The starting design is a 63-residue minibinder that lays a four-stranded sheet and a helix against a largely helical site on its target, a heavy-metal-associated domain-containing protein from Flavobacteriaceae.

Target sequence: MFVKHKSLTLKYLNSTRTVLLILKDKIMSILTDNVIPGNHGKIFGTNAIEDLDLLEIKSSLLELDGIKDVLLNTDIFPREFTVHTSKMIPISAIENRVKLVGFHAIPKGLFEL

Starting design: MKRRYRFRFEGFEFELIEDKNGRYFLALGDERVRLSEEMFDNAVYVVSEGLPDFEPLSFEEVN

A model of the two together, with the target as the first chain:
Amino acid sequence: MFVKHKSLTLKYLNSTRTVLLILKDKIMSILTDNVIPGNHGKIFGTNAIEDLDLLEIKSSLLELDGIKDVLLNTDIFPREFTVHTSKMIPISAIENRVKLVGFHAIPKGLFEL
Amino acid sequence: MKRRYRFRFEGFEFELIEDKNGRYFLALGDERVRLSEEMFDNAVYVVSEGLPDFEPLSFEEVN
């Protein structure tokens, strides 16, 4: 049924709009899984509280190839940091690196349109 | 039109468009869907890098 859906969808749903929305969803999926270069960066929340712990997270992340900068926000609870990259970096790589420091990071996603 | 990025995916030719009024679109033929600025910028990066199966075709910028 669903295999027919792909071929028959293109044939029967010769709807340019449906193809457009499929592509939009594909791009969104890529952006859900990765941090890409851009002016805004990607915001993460963390359970790290103290300035020294946040600095350790920053130092550790900057060792990762492709991390351009890490901006700490200590004026909010839970604490946040923004990651800027020079290339596409999987979010899991950032999460795992923060875990190695002894903390957790949760990405703030693009789930809103 | 201010910027236009053309690319191919799955045999279709698409466009990412910024119009002169600061609106952003993903387009195919006569159909288009509105994008936020952030989504447009992110989409431009993804398609221009050819990831994973996007084929960049052209970039045009007009006054």
């Amino acid at each position: 049924m669903f295999v027919k859906h792909k071929s028959l969808t293109l044939k029967y749903l010769n709807s340019t709009r449906t193809v457009l929305l499929i592509l939009k969803d594909k791009i969104m999926s890529i952006l859900t899984d990765n941090v890409i270069p851009g002016n805004h960066g990607k915001i993460f929340g963390t359970n790290a509280i103290e300035d020294l712990d946040l600095l350790e997270i920053k130092s550790s992340l900057l060792e990762l190839d492709g991390i351009k900068d890490v901006l700490l926000n200590t004026d909010i609870f839970p604490r946040e940091f923004t990651v800027h990259t020079s290339k596409m970096i999987p979010i899991s790589a950032i999460e795992n690196r923060v875990k190695l420091v002894g903390f957790h990071a949760i990405p703030k996603g693009l789930f809103e349109l | 039109m201010k910027r236009r990025y053309r690319f191919r995916f799955e045999g279709f030719e698409f466009e990412l468009i910024e119009d002169k009024n600061g609106r952003y679109f993903l387009a195919l033929g006569d159909e288009r869907v509105r994008l936020s600025e952030e989504m447009f910028d992110n989409a431009v990066y993804v398609v221009s890098e050819g990831l994973p199966d996007f084929e960049p075709l052209s970039f045009e910028e007009v006054n």

The binder's sheet covers target Val19, Leu20 and Leu23 with phenylalanines and leucines, while its helix meets target Ile27, Ile30, Leu31 and Ile36. None of these binders has been made or assayed; structures and binding effects alike are computed. Each candidate carries edits to the baseline, the best binder so far.

The first candidate changes phenylalanine 9 to tyrosine and proline 52 to tryptophan, and is predicted to bind worse. The binder docks differently: position 9, on strand 1, leaves target Leu23 and Lys26 for Ile27, and loop position 52 leaves target Lys26 for Leu20, Leu21 and Lys24. The added bulk may not fit the original arrangement.

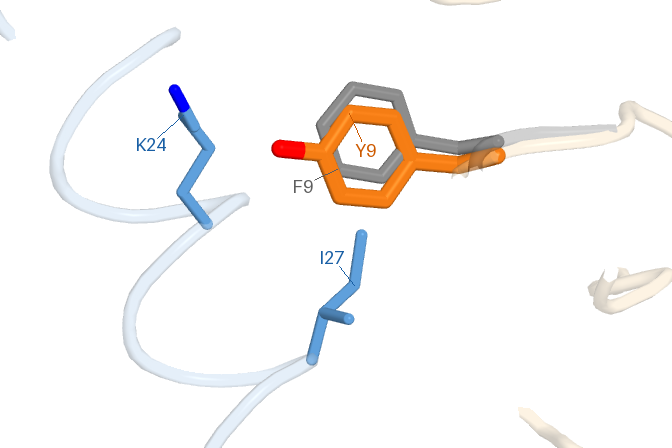
Phenylalanine 9 to tyrosine near target Lys24 and Ile27, overlaid in the new pose, with the old side chain gray, the new orange and the target blue. These views use one predicted model apiece and draw its polar contacts as dashes; the description keeps to bonds found in a majority of the models.

Changing phenylalanine 14 to methionine and glutamate 31 to arginine is expected to reduce affinity greatly. Phe14, on strand 2, covers target Val19, Leu20 and Leu23, and Glu31, on strand 4, forms a salt bridge with target Arg17. The candidate has no reliable placement, plausibly because it loses a ring and sets two positive charges together.

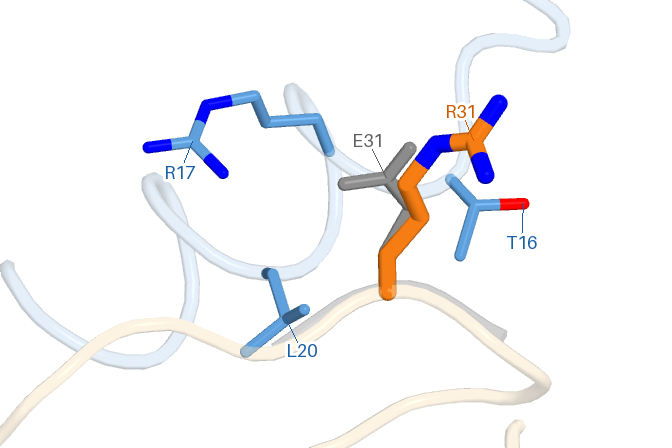
Glutamate 31 to arginine, laid onto the baseline pose beside target Thr16, Arg17 and Leu20.

With leucine 26 to phenylalanine and glutamate 31 to tryptophan, the design is predicted to bind far worse. Leu26, on strand 3, normally nestles among target Leu20, Leu23 and Lys24, but now no convincing complex emerges. A ring may crowd that space, and tryptophan cannot replace the charge facing target Arg17.

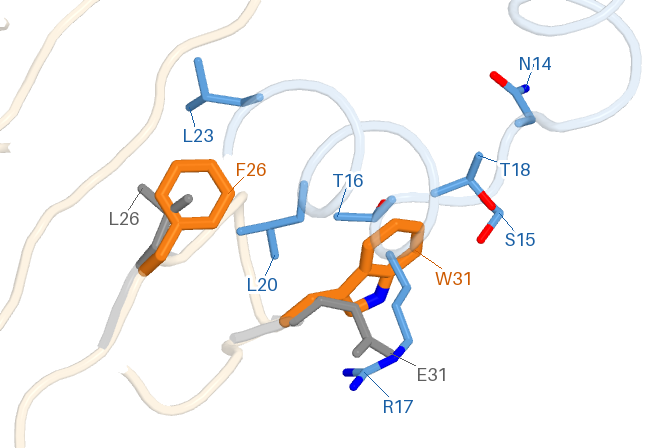
Glutamate 31 to tryptophan and leucine 26 to phenylalanine, on the baseline pose near target Thr16, Arg17, Leu20 and Leu23.

Two helix edits, tyrosine 45 to methionine and valine 46 to tyrosine, are expected to reduce affinity sharply. Tyr45 lies against target Ile36 and Pro37 and hydrogen-bonds to the backbone of Met88, while Val46 touches target Ile30. Moving the ring one position along leaves the docking uncertain, perhaps through a mismatch in shape.

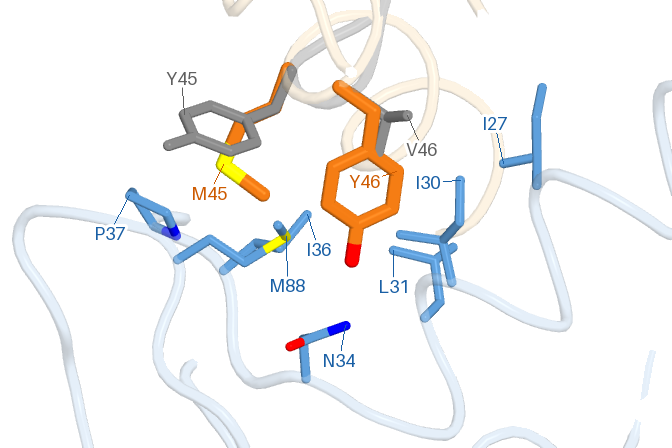
Valine 46 to tyrosine and tyrosine 45 to methionine, on the baseline pose near target Ile30, Ile36, Pro37 and Met88.

A candidate with leucine 28 to arginine and leucine 51 to lysine is predicted to bind much worse. Leu28, on strand 3, meets target Thr16, Val19 and Leu20, and Leu51, in a loop, meets target Met88. No dependable pose remains, which may reflect the cost of pulling charges out of water onto mostly nonpolar surfaces.

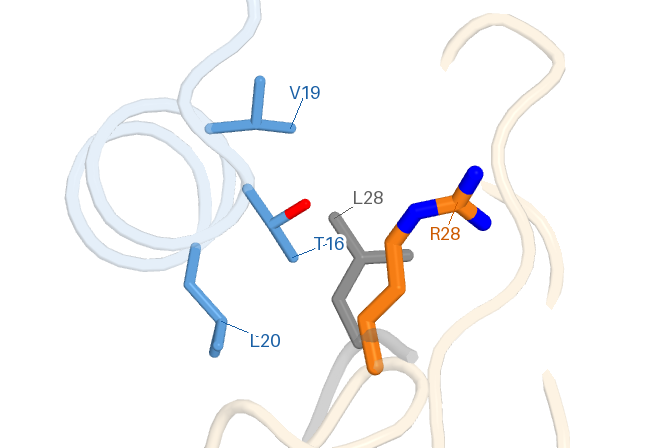
Leucine 28 to arginine, laid onto the baseline pose beside target Thr16, Val19 and Leu20.

Editing valine 33 to glutamate and valine 46 to isoleucine is expected to enhance affinity. On strand 4, Glu33 keeps valine's contacts with target Leu20 and Leu21 and adds salt bridges to Arg17 and Lys24. Ile46, one carbon larger, reaches target Leu31 as well as Ile30. Either gain could matter, and both edits enter the baseline.

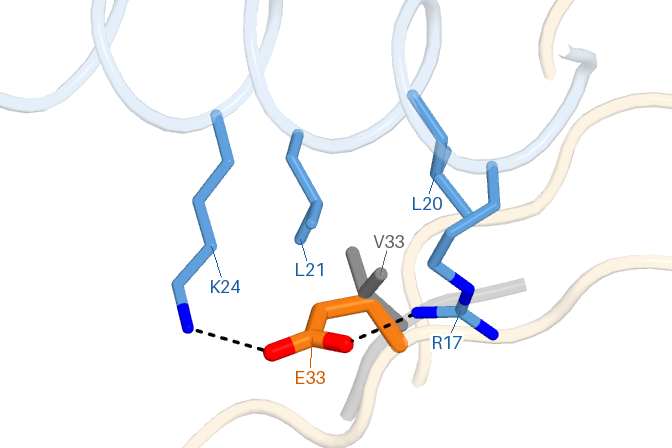
Valine 33 to glutamate among target Arg17, Leu20, Leu21 and Lys24.

Next come glutamate 33 to aspartate and isoleucine 46 to glycine, and the candidate is predicted to bind worse. Asp33 retains both salt bridges but loses target Leu20 and Leu21, Gly46 makes no lasting contact, and the binder shifts. Charge pairing alone seems insufficient, though glycine may also loosen the helix.

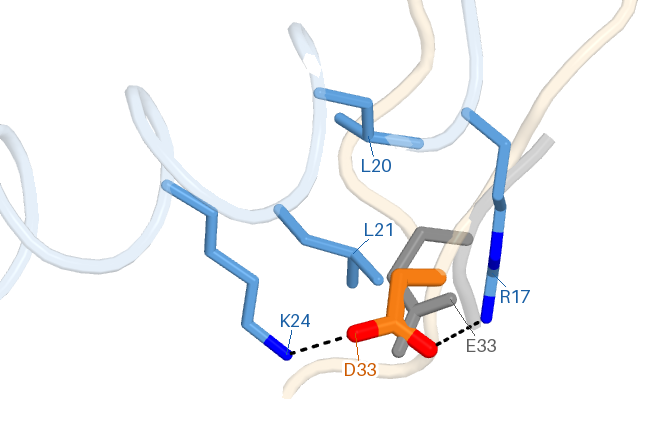
Glutamate 33 to aspartate among target Arg17, Leu20, Leu21 and Lys24.

Together, methionine 39 to lysine and isoleucine 46 to arginine are expected to reduce affinity severely. The original helix residues cover target Ile27, Met28, Ile30 and Leu31 between them. That nonpolar patch offers little to a positive charge, which may be why the candidate cannot be placed with confidence.

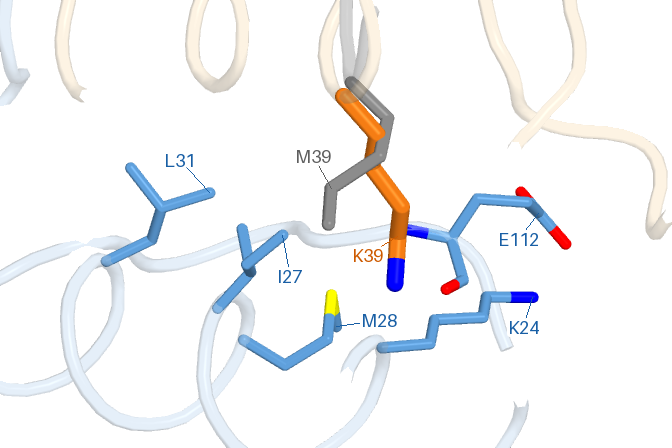
Methionine 39 to lysine, on the baseline pose near target Ile27, Met28 and Leu31.

The candidate carrying glutamate 10 to isoleucine and tyrosine 45 to methionine is predicted to bind worse. Loop residue Glu10 touches target Leu10, whereas isoleucine finds no steady partner. Met45 keeps target Pro37 but loses Ile36, suggesting that a broad ring spans this target loop better than a flexible chain.

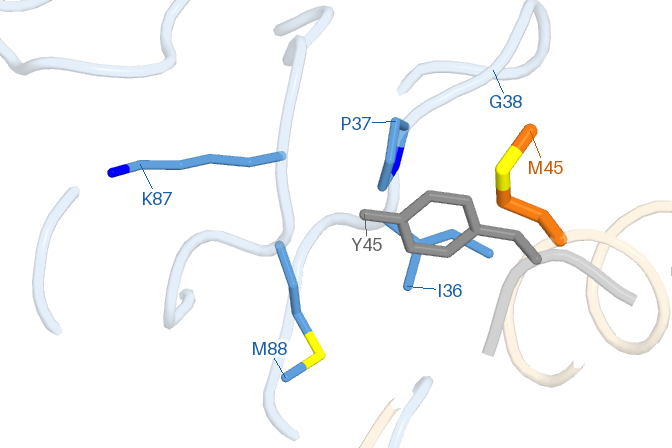
Tyrosine 45 to methionine near target Ile36, Pro37 and Met88.

Changing glutamate 31 to aspartate and phenylalanine 54 to proline leaves predicted affinity about the same. Asp31 trades the salt bridge for hydrogen bonds to target Thr16 and the Arg17 backbone, while loop position 54 lets go of target Leu23. The new bonds may offset the losses. Neither edit is kept.

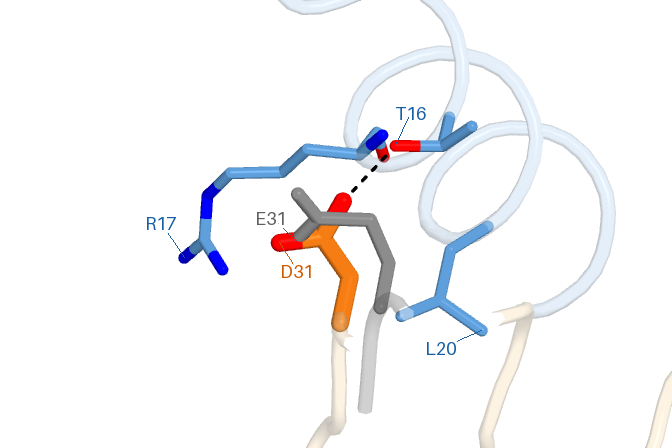
Glutamate 31 to aspartate beside target Thr16, Arg17 and Leu20.

With glutamate 33 to valine and methionine 39 to glutamate, the design is predicted to bind far worse. In a shifted pose, Val33 touches target Ile30 instead of bridging Arg17 and Lys24, and Glu39 abandons the nonpolar patch to pair with target Lys26. The starting design accommodates Val33, so the charge at 39 is the likelier cause of the shift.

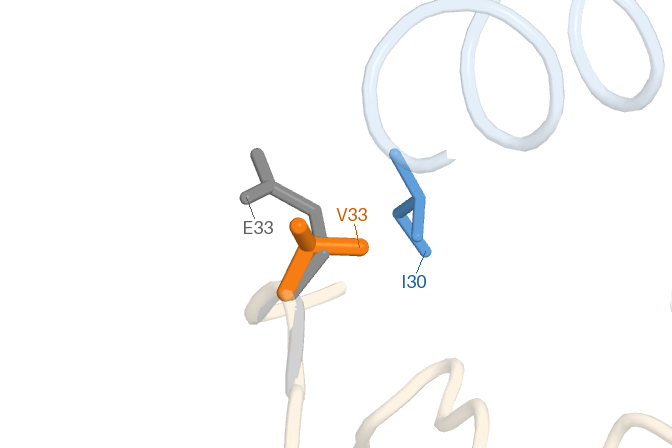
Glutamate 33 to valine near target Ile30, with the baseline laid onto the new pose.

Editing methionine 39 to phenylalanine and proline 52 to glutamate is expected to enhance affinity. Phe39 holds target Ile27, Met28 and Leu31 and extends to Lys24 and Leu113. Glu52 still touches target Ile30 and forms a salt bridge with Lys26, which proline only leans against. Binder Glu10 and Asp41 also gain hydrogen bonds, to the target's Leu10 backbone and His40 respectively. Fuller packing and matched charge may both contribute, and both edits join the baseline.

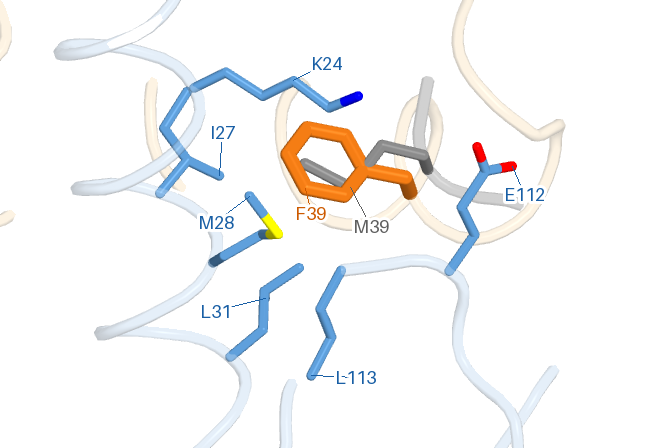
Methionine 39 to phenylalanine among target Lys24, Ile27, Met28, Leu31 and Leu113.

Pairing phenylalanine 9 to tyrosine with isoleucine 46 to leucine is expected to reduce affinity greatly. The binder sits differently, with position 9 moving from target Leu10, Leu23 and Lys26 to Lys24 and Ile27, and position 46 from target Ile30, Leu31 and Ile36 to Thr16, Val19 and Leu20. The contacts do not explain why such modest edits move it so far.

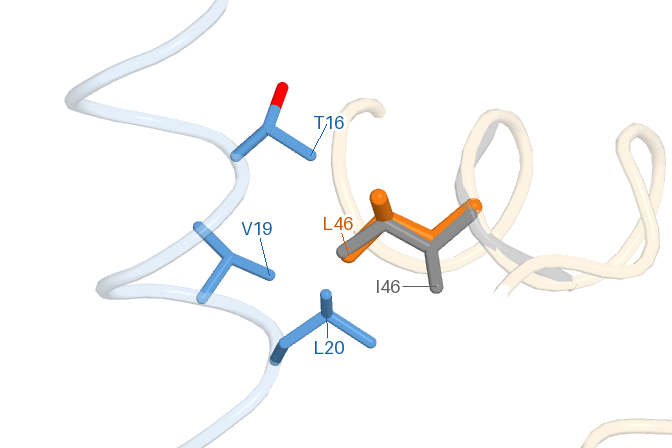
Isoleucine 46 to leucine near target Thr16, Val19 and Leu20, overlaid in the new pose.

When phenylalanine 9 to tyrosine comes with glutamate 38 to arginine, the candidate is predicted to bind about as well as the baseline. Tyr9 keeps target Leu23 and Lys26 but loses Leu10, so the hydroxyl can be accommodated. On the helix, Arg38 hydrogen-bonds to target His40 and exchanges Phe111 for Leu113, while binder Asp41 loses its own bond to that histidine. The baseline stands.

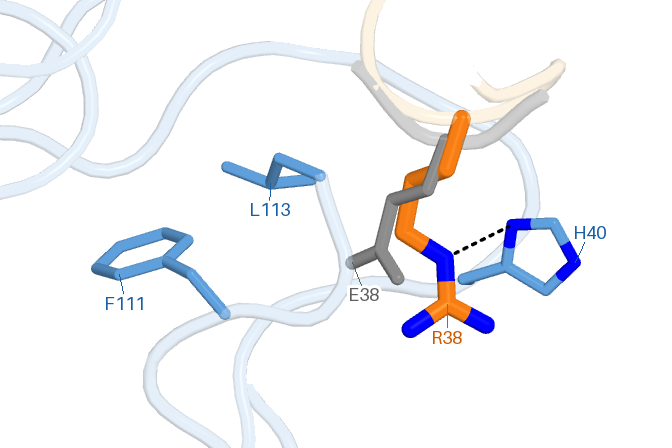
Glutamate 38 to arginine near target His40, Phe111 and Leu113.

Combining glutamate 38 to arginine with isoleucine 46 to leucine is expected to leave affinity essentially unchanged. Arg38 hydrogen-bonds to target His40 and the Gly41 backbone, perhaps balancing the loss of binder Glu52's salt bridge. Leu46 stays on target Ile30 and Leu31, though not Ile36, so leucine here need not displace the binder. Neither edit is adopted.

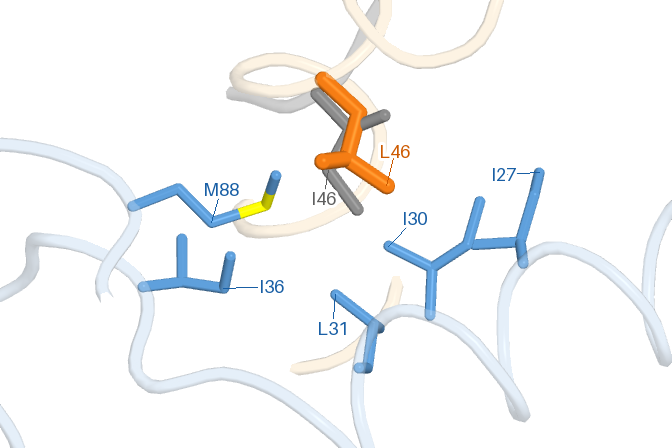
Isoleucine 46 to leucine among target Ile27, Ile30, Leu31 and Ile36.

Leucine 35 to phenylalanine and glutamate 38 to glutamine make little difference to predicted affinity. At loop position 35, the ring touches only target Lys24, as leucine does, and Gln38 keeps target His40 while losing Phe111. Position 38 appears to need no particular charge, and the baseline is retained.

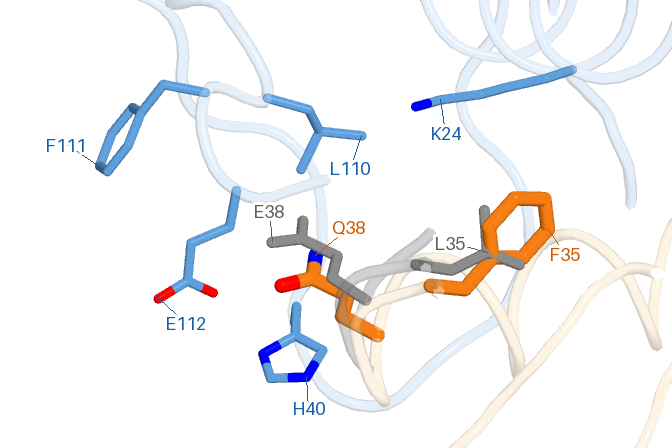
Glutamate 38 to glutamine and leucine 35 to phenylalanine near target Lys24, His40 and Phe111.

After two loop edits, leucine 51 to phenylalanine and glutamate 52 to glycine, the design is predicted to bind worse. Phe51 adds target Ile30 to the existing Met88 contact, but Gly52 only grazes target Lys26. The lost salt bridge and a floppier loop may outweigh the extra packing.

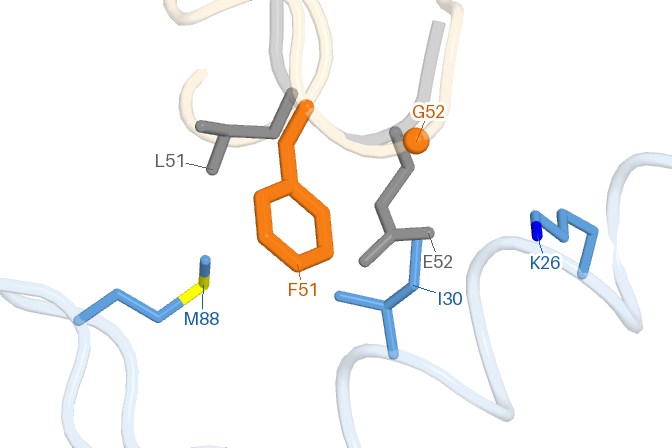
Glutamate 52 to glycine and leucine 51 to phenylalanine near target Lys26, Ile30 and Met88.

Changing leucine 26 to valine and isoleucine 46 to arginine is expected to reduce affinity drastically. No trustworthy pose is found. Valine may fall short of leucine's partners, target Leu20, Leu23 and Lys24, while arginine brings charge to the nonpolar surface of target Ile30, Leu31 and Ile36.

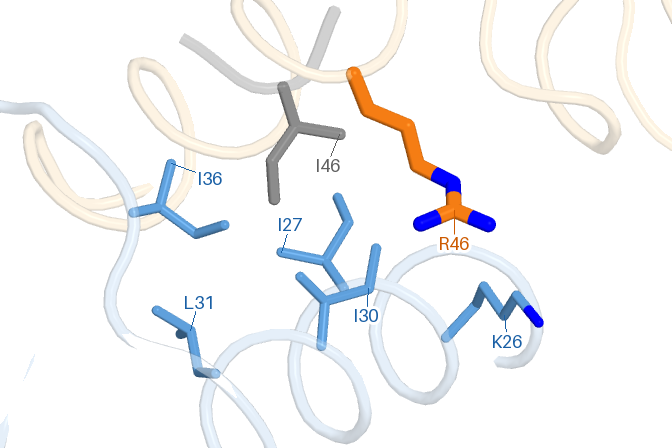
Isoleucine 46 to arginine near target Lys26, Ile30, Leu31 and Ile36.

A candidate with phenylalanine 12 to lysine and isoleucine 46 to leucine is predicted to bind much worse. Phe12, on strand 2, covers target Leu10, Lys11 and Val19. In the shifted complex, Lys12 merely brushes target Leu31 and Ile36, and Leu46 moves to target Val19 and Leu20. Losing the ring is a plausible cause, but Leu46 appears in another displaced candidate and may share responsibility.

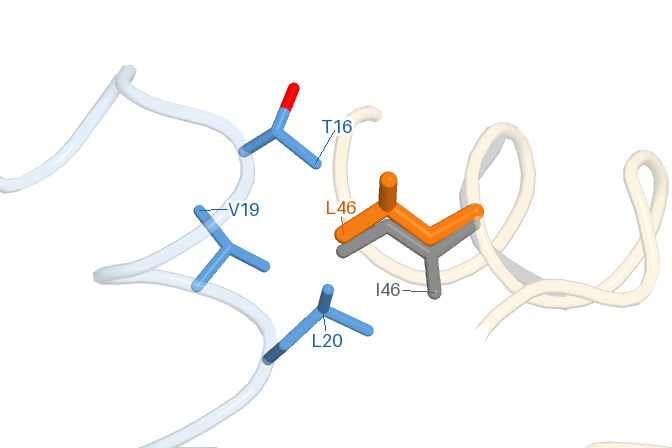
Isoleucine 46 to leucine beside target Thr16, Val19 and Leu20, overlaid in the new pose.

The best design overall carries valine 33 to glutamate, methionine 39 to phenylalanine, valine 46 to isoleucine and proline 52 to glutamate. It is predicted to bind far better than the start, with a confidently modelled interface.

Final design: MKRRYRFRFEGFEFELIEDKNGRYFLALGDERERLSEEFFDNAVYIVSEGLEDFEPLSFEEVN

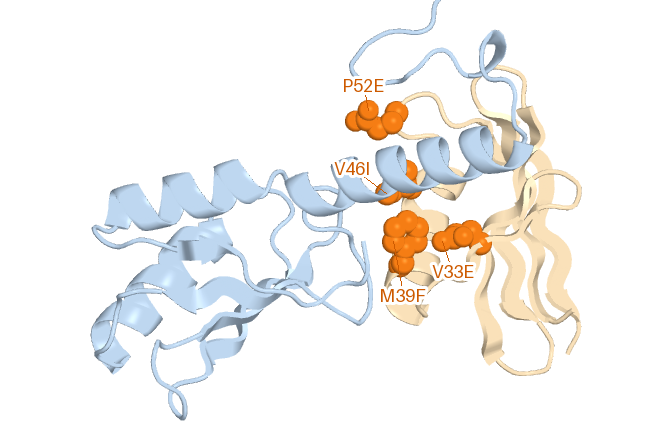
The final complex, with the target pale blue, the binder pale orange and the side chains that differ from the start as orange spheres.

Against this target, the predictions favor a broad hydrophobic face bordered by acidic residues. On the binder's sheet, rings at 7, 9, 12 and 14 and leucines at 26 and 28 cover the surface around target Val19, Leu20 and Leu23. On its helix, Phe39, Tyr45 and Ile46 supply large, mostly nonpolar side chains to the stretch from target Ile27 to Pro37. At the border, binder glutamates 31, 33 and 52 pair with the target's basic Arg17, Lys24 and Lys26, and Glu33 is long enough to reach the target's leucines too. Binder positions 35, 38 and 54 appear more permissive.

The predictions disfavor charges at binder positions 12, 28, 39, 46 and 51, arginine or tryptophan at 31, resizing Leu26, and glycine at 46 or 52. Because the edits come in pairs, each of these preferences is an inference, and even conservative edits tolerated in other pairings can displace the modelled binder when combined.